The target was a calponin-homology (CH) domain-containing protein from Spirurina.

Target sequence: MKKGDFVEIQAHITVIVTLQDEIFSQAQVIKPFNPASIKEALLRWCQHKLQGYPVKVTNFSSSWADGMAFCALIHRFAPDAFDFNMLDPRNRRGNFELAFKVAEDNGVVPLLEVDDMLMMGDRPDWKCVFTYVQTFYKEFKDRP

Starting nanobody, numbered sequentially along the chain: EVQLVESGGGLVQAGGSLRLSCVASGISVRSSALAWYRQPPGNERDWVATIQLRLIYYADSVKGRFTVSRDNAKNTLYLQMNSLEPEDTATYYCWDFFDQIWGQGTLVTVSS

All structures and binding outcomes here were computed predictions, with no affinity measurements behind them.

## Step 1: Ser32 to Val

The binder's Ser32, in CDR1, donated or accepted a hydrogen bond at the target's Lys127. With its swap to Val, predicted binding weakened. The variant could not be placed reliably on the target. Valine has no hydroxyl, so losing that bond was a likely cause. The starting design remained the best design so far.

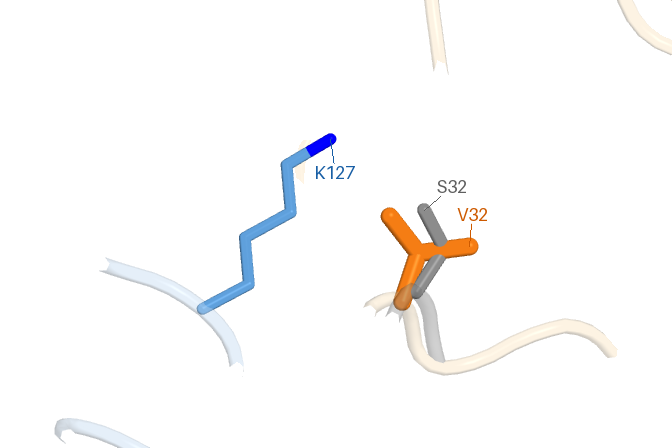
Ser32 to Val near the target's Lys127, with the variant overlaid on the earlier pose, the old side chain gray, the new one orange and target residues blue. Here and below, any dashes link polar atoms that lie close in one sampled model; some don't hold up in repeat predictions, and the text doesn't count them.

## Step 2: Leu55 to Phe

In CDR2, Leu55 rested against the target's Leu111. Its swap to Phe was scored, and the predicted verdict was a loss. No dependable binding arrangement emerged. Both side chains are hydrophobic, which suggested that shape mattered here and that a flat ring fitted less well than a branched chain. Leu55 stayed.

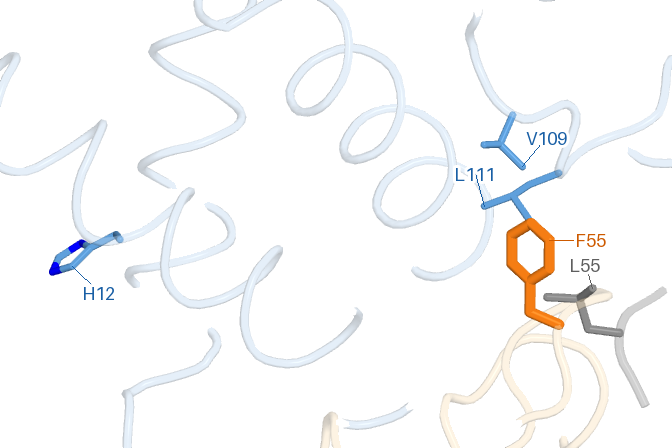
Leu55 to Phe, with the target's His12, Val109 and Leu111.

## Step 3: Phe97 to Asp

Phe97, in CDR3, lay against the target's Phe33 and Pro35. Swapping it to Asp was predicted to make the binder less potent than the best design so far, and left its position on the target uncertain. A small carboxylate probably could not cover this nonpolar patch and would be costly to strip of water. The swap was dropped.

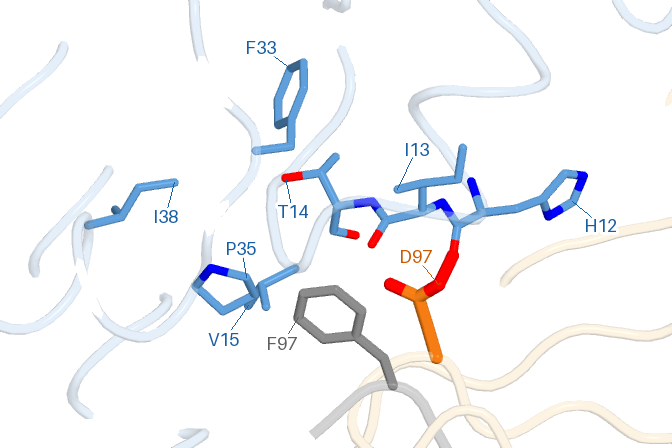
Phe97 to Asp, with target residues including Phe33, Pro35 and Ile38.

## Step 4: Leu55 to Met and Ala59 to Val

Both swaps fell in CDR2, where Leu55 touched the target's Leu111 and Ala59 had no steady target contact. With the pair, predicted binding weakened, and the complex could not be modelled with confidence. Methionine may have lacked leucine's branched fit, as phenylalanine did, but Val59 could also have disturbed the loop. Neither was kept.

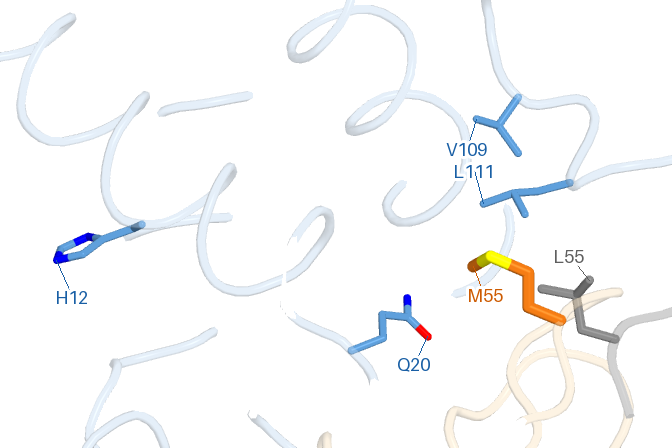
Leu55 to Met, with the target's His12, Gln20, Val109 and Leu111.

## Step 5: Phe97 to Lys

The binder's Phe97, the ring against the target's Phe33 and Pro35, was swapped to Lys. The computed verdict was a loss, with no trustworthy placement of the binder. Charges of both signs had now fared badly here, suggesting that the patch called for a nonpolar partner. Phe97 was retained.

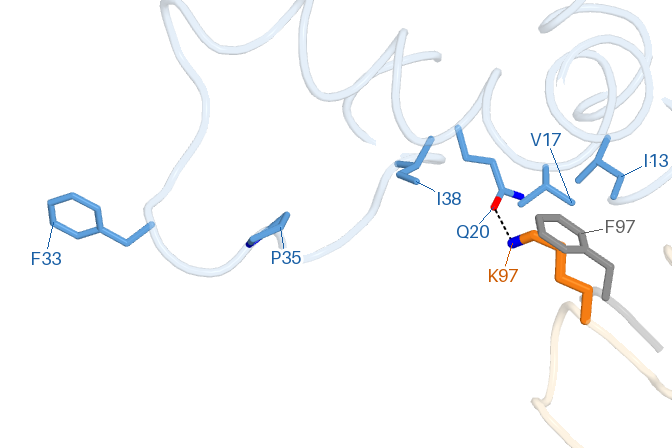
Phe97 to Lys, with target residues including Phe33, Pro35 and Ile38.

## Step 6: Ile27 to Thr

Ile27, in CDR1, only grazed the target's Lys127. Swapping it to Thr left the binder about as potent, by prediction, as the best design so far. The binder shifted, Thr27 formed a hydrogen bond with that lysine, and the binder's Ser31 settled against the target's Asp125. A bond at the edge of an interface may merely replace one to water. The swap was not carried forward.

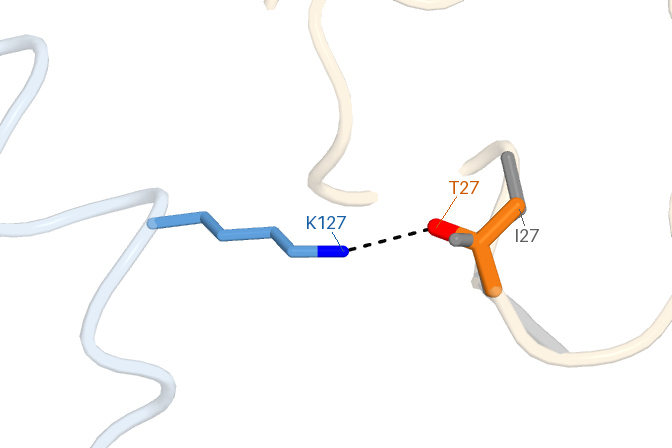
Ile27 to Thr beside the target's Lys127, with the old binder overlaid on the new pose.

## Step 7: Arg30 to Phe

Arg30, in CDR1, formed a salt bridge with the target's Asp116. With its swap to Phe, predicted binding improved. The binder repositioned, the new ring lay against the target's Cys128, and the binder's Ser31 added close contact with the target's Asp125. Covering a nonpolar side chain was probably worth more than the salt bridge, since such bridges often contribute little when exposed to water. This became the best design so far.

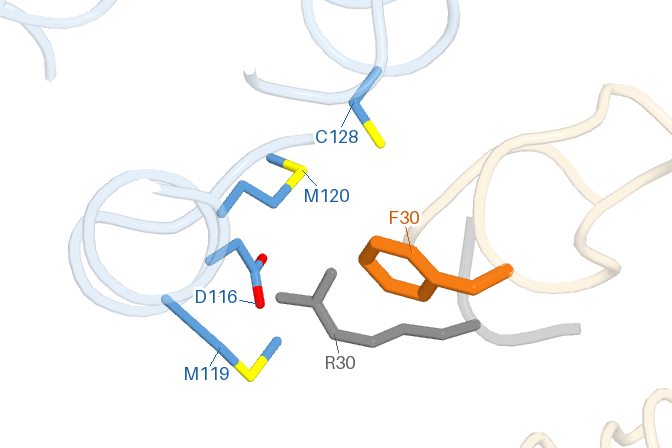
Arg30 to Phe, with the target's Asp116, Met119, Met120 and Cys128.

## Step 8: Ser31 to Glu

Ser31, in CDR1, sat against the target's Asp125 and hydrogen-bonded to it. Its swap to Glu was scored, and the predicted verdict was a large loss. No convincing complex was found. Glutamate would have put a longer, negatively charged side chain next to an aspartate, so both crowding and repulsion were plausible. Ser31 stayed.

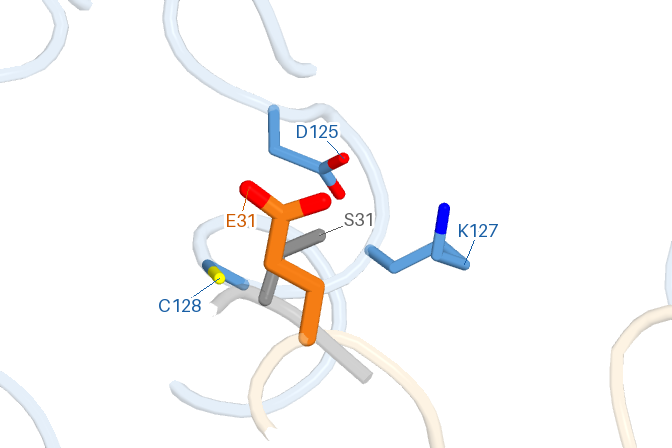
Ser31 to Glu, with the target's Asp125, Lys127 and Cys128.

## Step 9: Ile27 to Leu and Arg54 to His

Ile27 in CDR1 brushed the target's Lys127. Arg54 in CDR2 leaned on the target's Leu111 and Glu113 and formed salt bridges with its Glu113 and Asp116. Together, the swaps to Leu and His were predicted to make the binder more potent than the best design so far, and both were kept.

In the shifted complex, Leu27 had no lasting target contact. His54 made a backbone-to-backbone hydrogen bond with the target's Leu111, lay against its Glu113 and Asp116, and hydrogen-bonded to the latter. The binder's Leu53 gained contact with the target's Leu112, while its Gln100 lost contact with the target's Pro35. The compact histidine may have let CDR2 sit closer, although neither swap was tested alone.

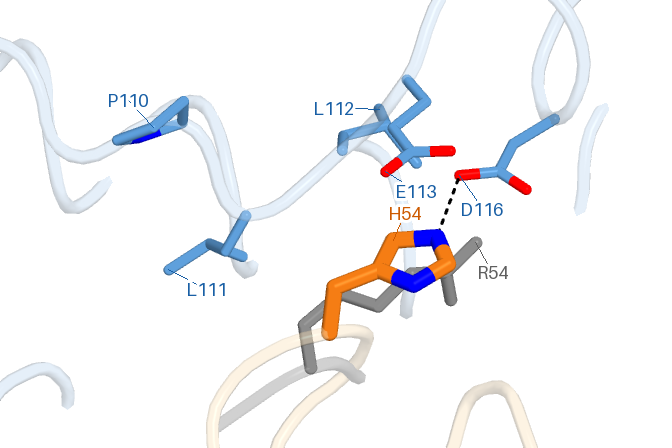
Arg54 to His, with the target's Pro110, Leu111, Leu112, Glu113 and Asp116.

## Step 10: Leu53 to Trp and Phe98 to Arg

Leu53 in CDR2 nestled among the target's Leu111, Leu112, Cys128 and Thr131. Phe98 in CDR3 lay against the target's Trp126, Lys127 and Phe130. With the swaps to Trp and Arg, predicted binding weakened sharply, and the binder had no reliable placement. Tryptophan may have overfilled its site, while arginine would have traded aromatic contact for a positive charge near a lysine. Either could have been responsible, and both were discarded.

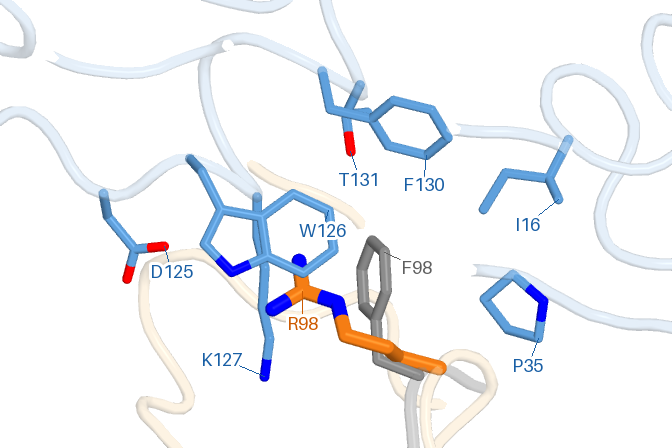
Phe98 to Arg, with the variant overlaid on the earlier pose and target residues including Trp126, Lys127 and Phe130.

## Step 11: Ser31 to Trp and His54 to Ala

The binder's Ser31 touched and hydrogen-bonded to the target's Asp125, while His54 bonded to the target's Leu111 backbone and Asp116 and touched its Glu113. The swaps to Trp and Ala were scored together, and the computed verdict was a large loss. The binding geometry became uncertain. Tryptophan, like glutamate, may have been too large for position 31, and alanine could not supply histidine's side-chain contacts. The two effects could not be separated, and neither swap was kept.

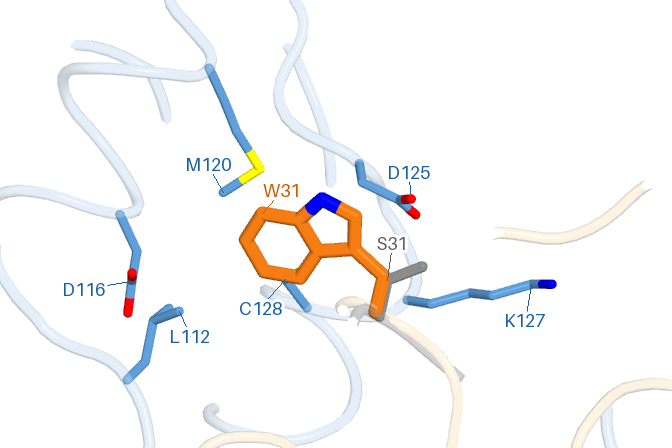
Ser31 to Trp, with the variant overlaid on the earlier pose and target residues including Asp125, Lys127 and Cys128.

## Step 12: Phe97 to Trp

Phe97 in CDR3 still rested on the target's Phe33 and Pro35. Swapping it to Trp was predicted to make the binder more potent than the best design so far. As the binder shifted, Trp97 kept both contacts and also reached the target's Val15, Ile38 and Phe130. The larger ring system apparently filled more of a hydrophobic site, a reading consistent with the losses for Asp and Lys. The swap was carried forward.

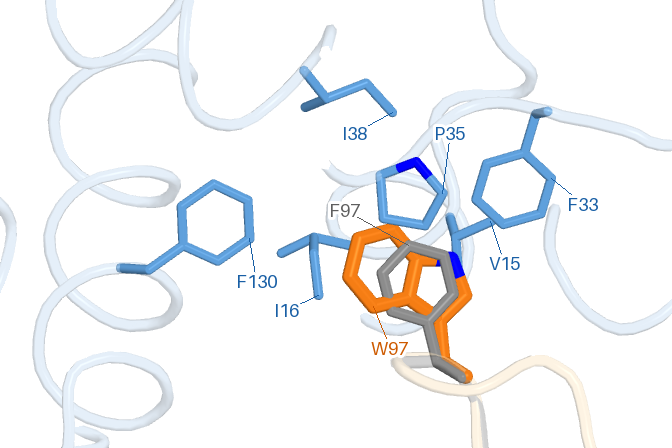
Phe97 to Trp, with the old binder overlaid on the new pose and the target's Val15, Ile16, Phe33, Pro35, Ile38 and Phe130.

## Step 13: Tyr57 to Gln

Tyr57, in CDR2, had no steady contact with the target. With its swap to Gln, predicted binding improved. Gln57 made no steady contact either, although the binder's Gln100 regained its contact with the target's Pro35. The contacts at position 57 did not explain the gain, which may have been indirect. This became the best design so far.

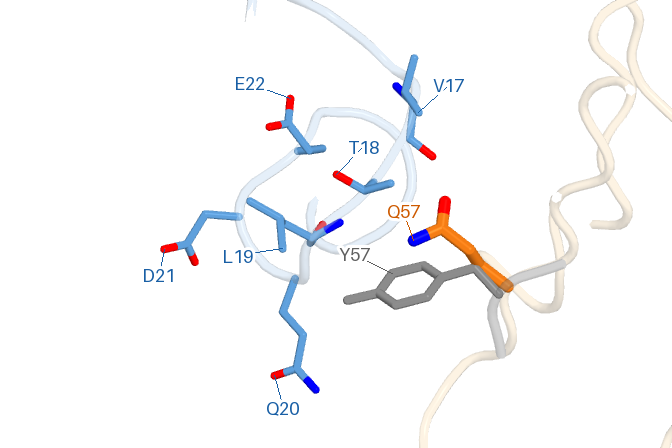
Tyr57 to Gln, with the target's stretch from Val17 to Glu22.

## Step 14: Gln57 to Glu

The binder's Gln57, which had no regular partner on the target, was swapped to Glu. The predicted verdict was neutral. The binder moved, and Glu57 touched and hydrogen-bonded to the target's Thr14. The new bond may only have offset the cost of drawing a charge out of water. Gln57 was retained.

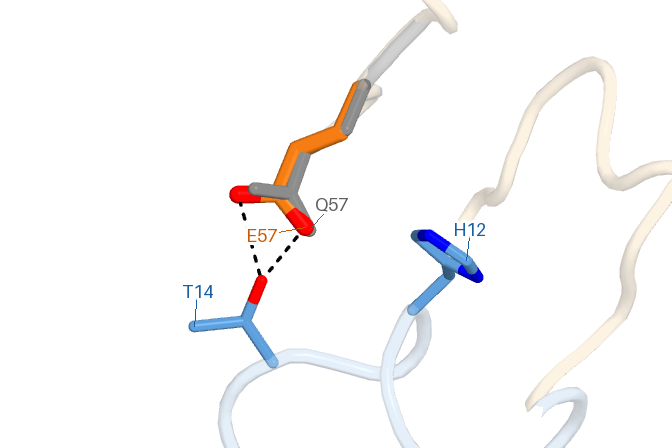
Gln57 to Glu, with the old binder overlaid on the new pose and the target's His12 and Thr14.

## Step 15: Thr50 to Asn

Thr50, in CDR2, made no persistent target contact. Swapping it to Asn was predicted to leave the binder about as potent as the best design so far. Asn50 likewise found no steady partner, so exchanging one small polar residue for another probably changed little. Thr50 stayed.

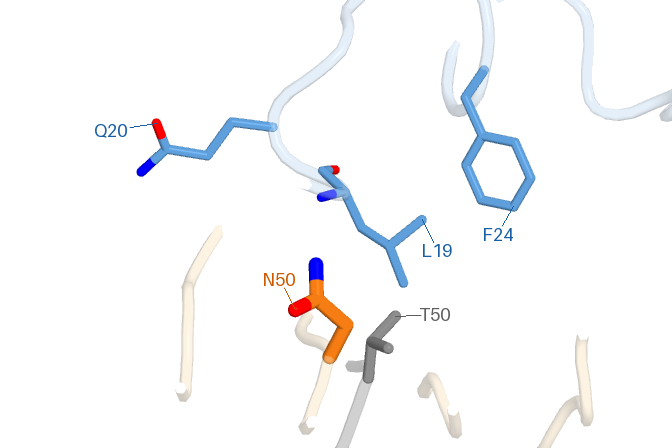
Thr50 to Asn, with the target's Leu19, Gln20 and Phe24.

## The resulting design

The best design overall came from step 13 and carried Ile27 to Leu, Arg30 to Phe, Arg54 to His, Tyr57 to Gln and Phe97 to Trp. It was predicted to bind far better than the starting nanobody, and its interface was modelled with confidence.

Final sequence: EVQLVESGGGLVQAGGSLRLSCVASGLSVFSSALAWYRQPPGNERDWVATIQLHLIQYADSVKGRFTVSRDNAKNTLYLQMNSLEPEDTATYYCWDWFDQIWGQGTLVTVSS

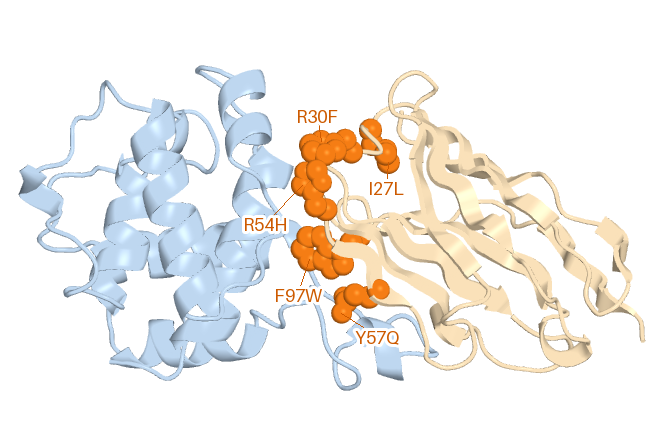
The whole final complex, with the target pale blue, the binder pale orange and side chains that differ from the start shown as orange spheres.

## What this target wanted from a binder

The predictions favored aromatic side chains in CDR3. The binder's Trp97 covered the target's Ile16, Phe33, Pro35, Ile38 and Phe130, with Gln100 alongside on the target's Phe33 and Pro35. The binder's Phe98 lay against the target's Trp126, Lys127 and Phe130.

In CDR2, they favored leucines flanking a compact hydrogen-bonding residue. Leu53 met the target's Leu111, Leu112, Cys128 and Thr131, and Leu55 met its Val109 and Leu111. Between them, His54 bonded to the target's Leu111 backbone and Asp116. In CDR1, they favored a ring at position 30, against the target's Asp116 and Cys128, and a small hydroxyl side chain at 31 for its Asp125.

The predictions argued against charge at binder position 97, Glu at 31, Phe at 55 and, in the starting design, Val at 32. Trp at 31 or 53, Ala at 54, Met at 55, Val at 59 and Arg at 98 were suspect only as members of pairs. Extra hydrogen bonds from positions 27 and 57 brought no clear predicted benefit, whereas well-fitted nonpolar contact did.